Nanobody edits against a Lapidilactobacillus DUF2829 domain-containing protein

Our target is a DUF2829 domain-containing protein from Lapidilactobacillus, or possibly one domain of it: MLINDQQVISIQIIKIINAKKIKCLTENGHIINLHITSAEKKDPLFWWSLIKIYTAQLWIPIAKQTKTLLATDWLASPEPV

Our binder starts as this nanobody: QVQLQESGGGLVQAGGSLRLSCAASGIIVRDNLAAWYRQTPGKQRERIAIINLGGQAFYVDSVKGRFTISRDDAKNTMYLQMNSLIPEDTAVYYCNLMEPFSTSDNDFWGRGTQVTVSS

Backbone model:
């Protein structure tokens, strides 16, 4: 099964200003804001994982159109996935 | 106290090349995300190239294969090599440094340098 479709883009978190303003670099050179869902905002394990990815400057895939994390497990990488 | 100074702009014929430089003081280029933006009159400034902390470079589609961003850590300077220039590349070019791991929404900007590509 290929995960490479046009609705997925890799991002790297650059700064977390607050829960509504999380600046990310995309593999295409754009700076975007990552959208955190209501369920994610309430989940301390989500924030723990995101902070680890952020401090390690790893890349993760997101849904391009909604700018939300995928429902599947995150595949963090030192390079765009 | 932080200063970014672009140089290397000018008039060039289509198909030509230019190398832009951005010298930084009061801030360390290698410790920041380093980017080039450009702006044409009446339009929003757009980021066209960026280097992250790991030294990985990323480009928008319109400049991929033609432009190369780089940095020289010893000179605390970043560069944009611009090849195969076309009239659509005419713009004011700005260097930019974005601090990672910061709660500030402010970047550091240069004053800009004009690039004009004639047909």

The site lies mostly on the target's strands, where hydrophobic Ile14, Leu25 and Trp59 are accompanied by Lys15, Lys21 and Lys23, with Tyr54 and Thr55 on a nearby helix. The nanobody meets it chiefly through CDR2 and CDR3. Numbering is sequential along each chain, with no antibody scheme.

Nothing here is measured: a model predicts the structures, and we infer each edit's effect from how it scores the interface. Each design is built on, and compared with, the best so far, which we call the template.

1. We begin in CDR3 with T103I, where the threonine only grazes the target's Ile16 and Ile17. The edit is expected to hurt, so Thr103 stays. The new complex cannot be modelled with confidence, leaving no contacts to explain why.

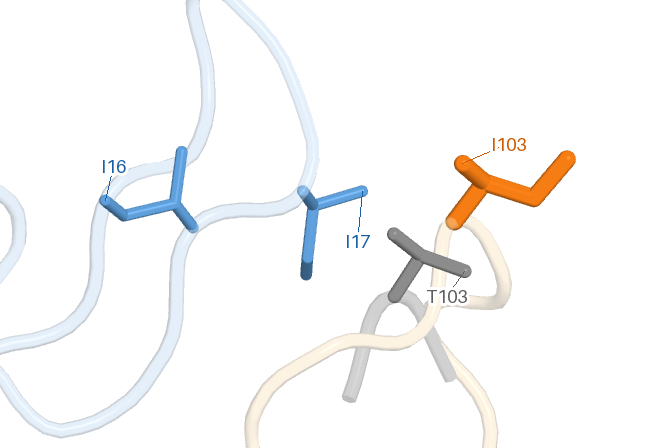
T103I beside target Ile16 and Ile17, with the old side chain in gray, the new one in orange and target residues in blue. The close-ups each come from a single predicted structure, whose polar contacts are dashed; the text counts only contacts that most of the models share.

2. Next door, S102F replaces a serine that lightly brushes the target's Lys15, Ile16, Ile17 and Tyr54. This is predicted to be severely damaging, and we drop it. The binder's placement is again uncertain, though a bulky ring may simply lack room here.

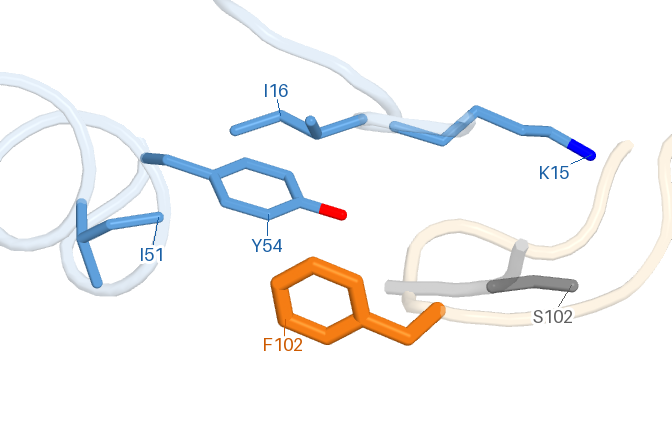
S102F, laid onto the template's pose, with target Lys15, Ile16, Ile51 and Tyr54.

3. P100M changes a CDR3 proline that just reaches the target's Ile14. The design is superior by the score and becomes the template. Met100 rests against that isoleucine, although binder Arg47 loses its hydrogen bond to the target's Gly29 backbone and binder Phe101 leaves target Gln57. A longer, flexible hydrophobic side chain probably covers this patch better.

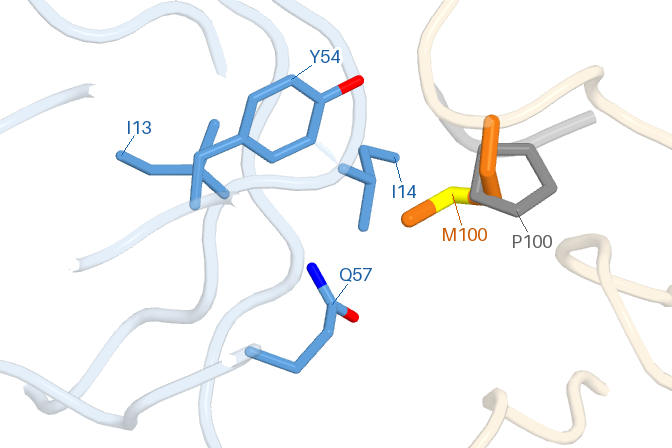
P100M with target Ile13, Ile14, Tyr54 and Gln57.

4. Now take F101L. This CDR3 phenylalanine lies against the target's Tyr54 and Thr55, and its backbone hydrogen-bonds to the tyrosine. The edit is predicted to be deleterious, so we keep Phe101. Leucine hardly reaches the tyrosine, which now bonds to the binder's Met100 backbone. The broad ring seems better suited to covering the helix.

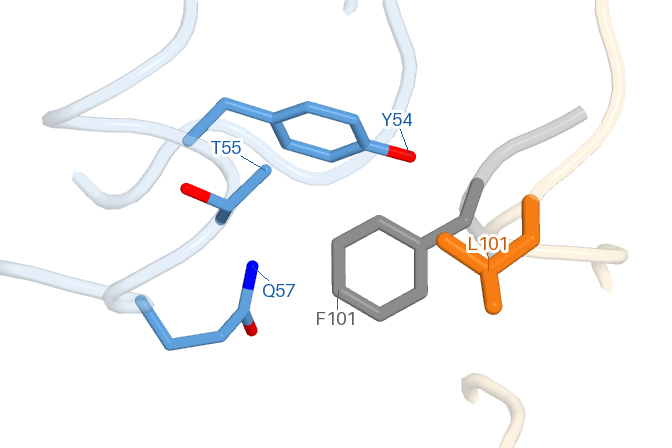
F101L with target Tyr54, Thr55 and Gln57.

5. In CDR2, G54Q adds a side chain where glycine has no lasting contact. It is expected to help, and it joins the template. The binder's Gln54 hydrogen-bonds to target Gln12 and to the backbone of target Gln57. An amide can both donate and accept hydrogen bonds, which likely suits this polar spot.

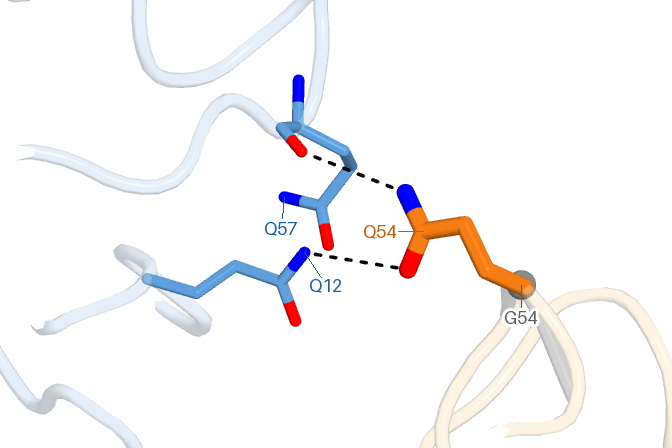
G54Q with target Gln12 and Gln57.

6. N52Q lengthens a CDR2 asparagine that also hydrogen-bonds to the target's Gln12. By the score this design is inferior, and Asn52 remains. Glutamine keeps the bond and adds contact with target Leu25, so the contacts alone do not explain the decline.

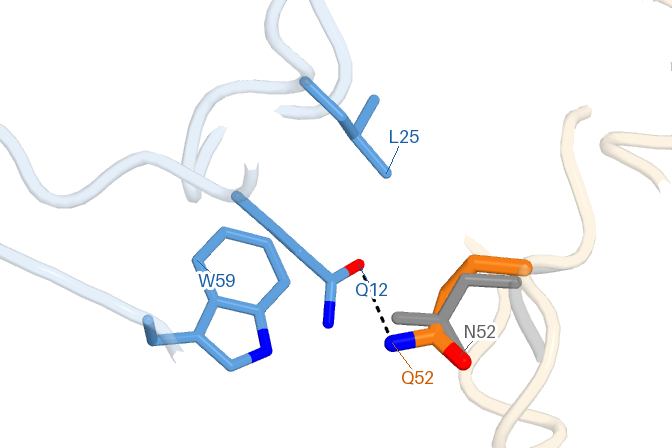
N52Q with target Gln12, Leu25 and Trp59.

7. F101N/S102D/S104R makes three edits in CDR3. The phenylalanine covers target Tyr54 and Thr55, binder Ser102 makes only glancing contacts, and binder Ser104 bonds through its backbone to target Lys15. The combination is predicted to be strongly deleterious and is discarded. Asn101 scarcely meets the tyrosine, Asp102 forms a salt bridge with the lysine, and Arg104 keeps the backbone bond, while binder Met98 leaves target Ile14. Lost hydrophobic packing may outweigh the new charge pair, but we cannot single out an edit.

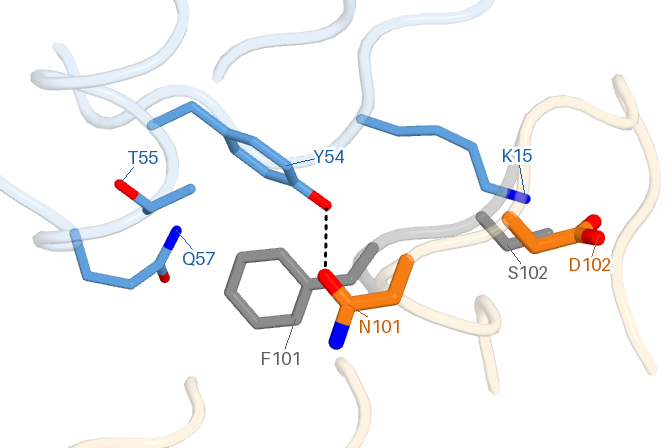
F101N/S102D with target Lys15, Tyr54, Thr55 and Gln57.

8. I50A/T103I/S104D alters a CDR2 isoleucine resting on target Leu25, the threonine skimming target Ile16 and Ile17, and the serine bonded to target Lys15. Together the edits are expected to hurt, and none is kept. Ala50 has no steady contact, while both CDR3 positions keep theirs and binder Arg47 regains its bond to target Gly29. Shrinking position 50 is a plausible cost, but T103I is already unfavorable alone.

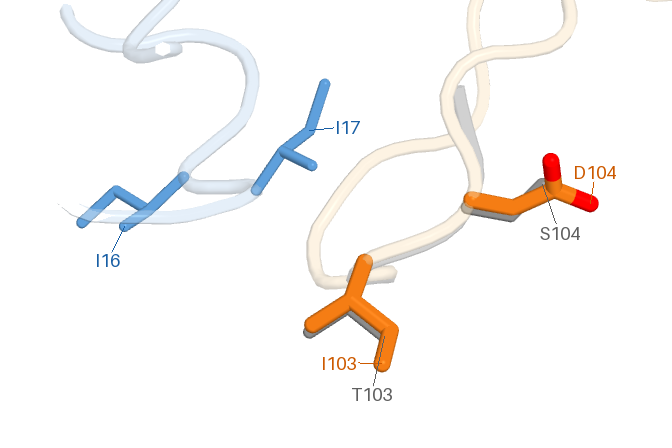
T103I/S104D with target Ile16 and Ile17.

9. Q54H exchanges the CDR2 glutamine that links target Gln12 and Gln57. The result is inferior by the score, so the glutamine stays. Histidine leans on target Gln57 and still bonds to its backbone, but the bond to target Gln12 is gone, which probably accounts for the difference.

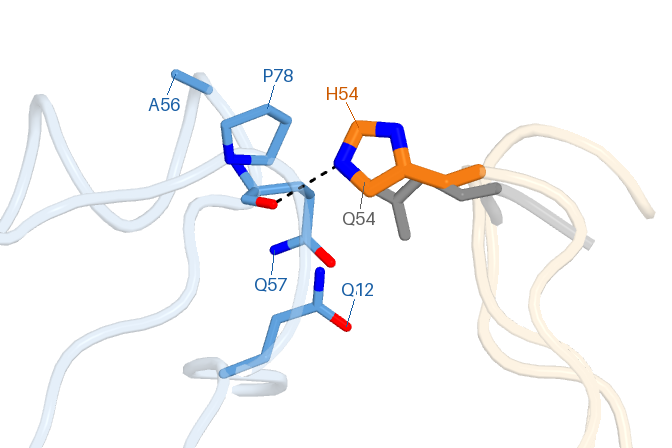
Q54H with target Gln12, Ala56, Gln57 and Pro78.

10. F58I replaces the CDR2 ring lying across the target's Leu25, Glu27, Gly29 and Trp59. It is predicted to be damaging, and we retain Phe58. Isoleucine reaches the same residues plus target Asn28, and binder Arg47 again bonds to target Gly29. These contacts offer no clear explanation, though a flat ring may fit more snugly than a branched chain.

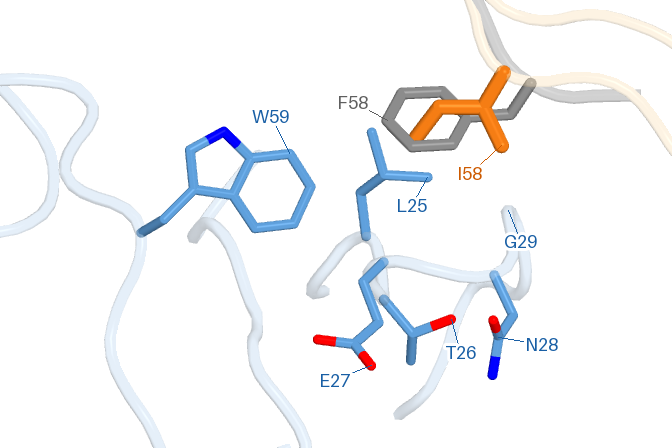
F58I with target Leu25, Thr26, Glu27, Asn28, Gly29 and Trp59.

11. Consider L33V/I50L/L53R. In CDR1, Leu33 sits on target Ile14; in CDR2, Ile50 sits on target Leu25 and Leu53 grazes target Gln57. The set is predicted to be beneficial, and all three edits enter the template. Each new residue keeps its predecessor's contact, while binder Met100 now also presses on target Tyr54 and Gln57. The interface may settle more closely, though no individual edit can take the credit.

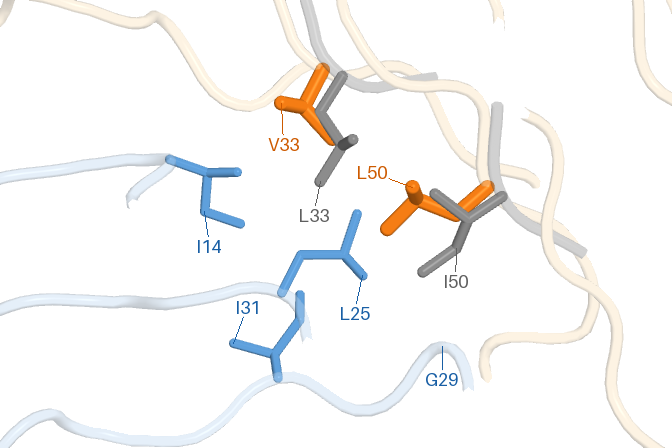
L33V/I50L with target Ile14, Leu25, Gly29 and Ile31.

12. Back in CDR3, we have E99P/M100V/T103S. The glutamate's backbone bonds to target Lys15, the methionine spans target Ile14, Tyr54 and Gln57, and the threonine brushes target Ile16 and Ile17. This design is far inferior by the score, and the template stands. Pro99 loses the bond, Val100 holds only target Ile14, and Ser103 behaves like threonine. Proline's constrained backbone and valine's shorter reach could both contribute.

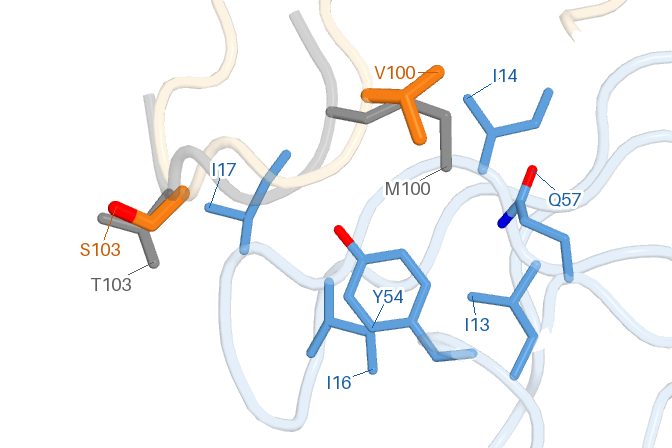
M100V/T103S with target Ile13, Ile14, Ile16, Ile17, Tyr54 and Gln57.

13. D105N removes the charge from a CDR3 aspartate that rests on target Ile17 and forms salt bridges with target Lys21 and Lys23. The edit is predicted to be neutral and is not carried forward. Asparagine loses both bridges but keeps the packing, suggesting that the charge pairs add little, as is common on exposed surfaces.

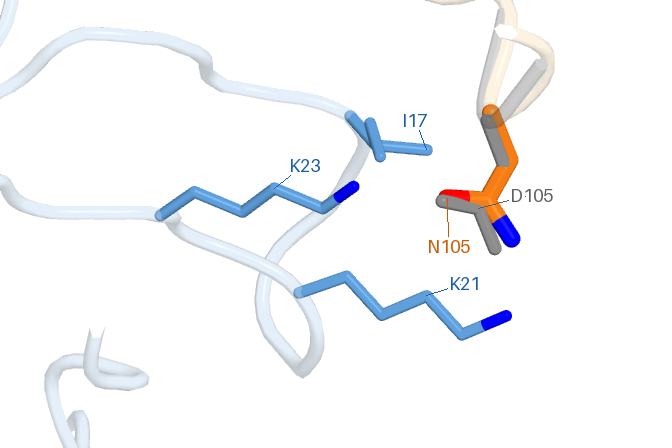
D105N with target Ile17, Lys21 and Lys23.

14. L50I/E99P/T103S changes the leucine on target Leu25, the glutamate bonded to target Lys15, and the threonine near target Ile16 and Ile17. We expect it to hurt badly and set it aside. Ile50 adds target Ile31, binder Arg53 settles on target Gln57, and binder Asp107 pairs with target Lys15. However, Pro99 loses the backbone bond, binder Met100 leaves target Ile14 and Gln57, and binder Phe101 leaves target Thr55. Proline, which lacks a backbone NH and may reshape CDR3, is the leading suspect, although it is never tested alone.

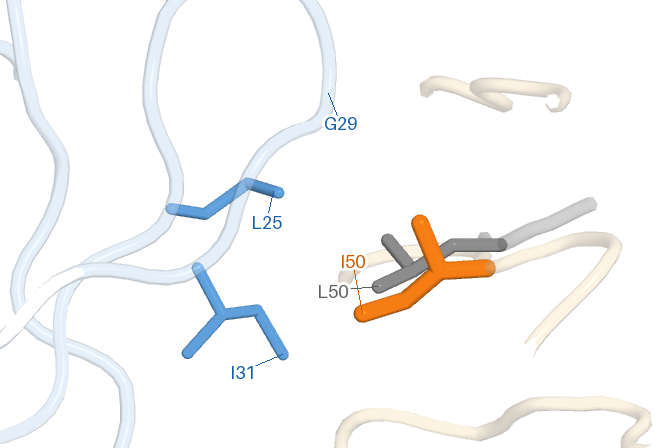
L50I with target Leu25, Gly29 and Ile31.

15. In Q56R/M98I/T103S, the CDR2 glutamine bonds to and lies against target Trp59, the CDR3 methionine contacts target Ile14, Lys15 and Lys23, and the threonine skims target Ile16 and Ile17. The trio is predicted to be tolerated, leaving the template unchanged. Arg56 only grazes target Glu27 and Trp59, Ile98 keeps just target Lys15, and Ser103 retains the light contacts. Binder Asp107 takes over the bridge to target Lys23 from binder Asp105. Why the lost contacts cost so little is unclear.

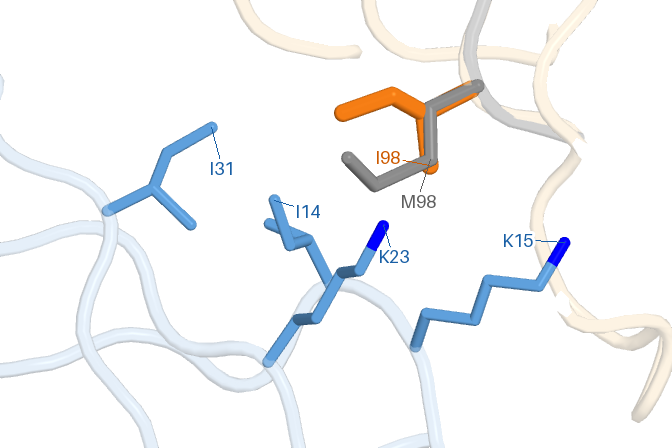
M98I with target Ile14, Lys15, Lys23 and Ile31.

16. D105G removes the CDR3 side chain that meets target Ile17, Lys21 and Lys23. The prediction is that this is deleterious, so Asp105 stays. Glycine makes no salt bridges and hardly reaches the isoleucine, and binder Met100 loses target Gln57. Since asparagine is tolerated without those bridges, lost packing or a floppier loop is the likelier cause.

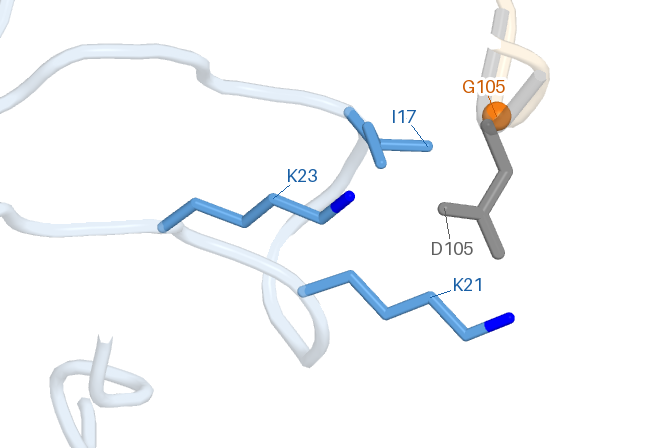
D105G with target Ile17, Lys21 and Lys23.

17. S104Q enlarges the CDR3 serine whose backbone bonds to target Lys15. The design is about level by the score, and we keep Ser104. The bond persists with glutamine, as it does with arginine and aspartate, presumably because it needs only the main chain.

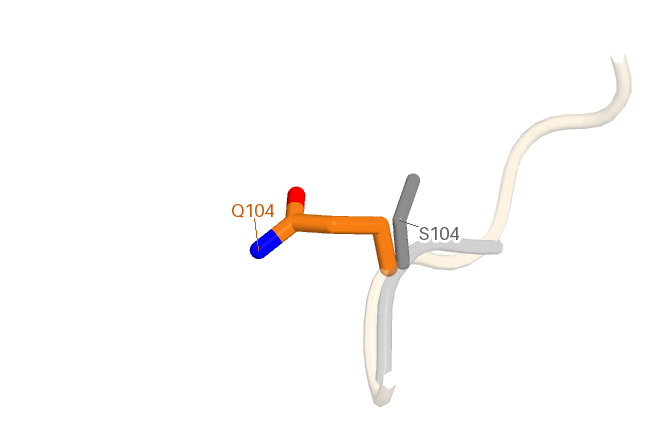
S104Q, with no target residue close enough to be drawn.

The best overall is design 11, which carries L33V/I50L/L53R/G54Q/P100M, has a confidently predicted interface and is far superior to the start by the score: QVQLQESGGGLVQAGGSLRLSCAASGIIVRDNVAAWYRQTPGKQRERIALINRQGQAFYVDSVKGRFTISRDDAKNTMYLQMNSLIPEDTAVYYCNLMEMFSTSDNDFWGRGTQVTVSS

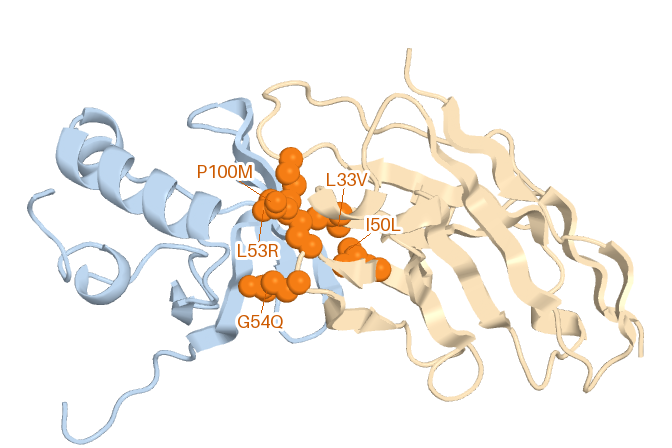
The whole final complex, with the target in pale blue, the binder in pale orange and side chains that differ from the start as orange spheres.

So what does this target want? In CDR3, the predictions favor a long hydrophobic side chain at 100, reaching target Ile14, Tyr54 and Gln57, and an aromatic ring at 101 against the helix. Binder positions 99 and 104 offer backbone bonds to target Lys15, while 105 seems to need a side chain against target Ile17 more than a charge.

In CDR2, they favor Asn52 and Gln54 as partners for target Gln12, and Phe58 over target Leu25 and Trp59. The binder's Val33, Leu50 and Arg53 are supported only as a group.

The predictions argue against putting phenylalanine at binder position 102, isoleucine at 103 or glycine at 105, and against trading the rings at 58 or 101 for branched side chains. With less certainty, because those edits come bundled with others, they also disfavor proline at 99 and alanine at 50.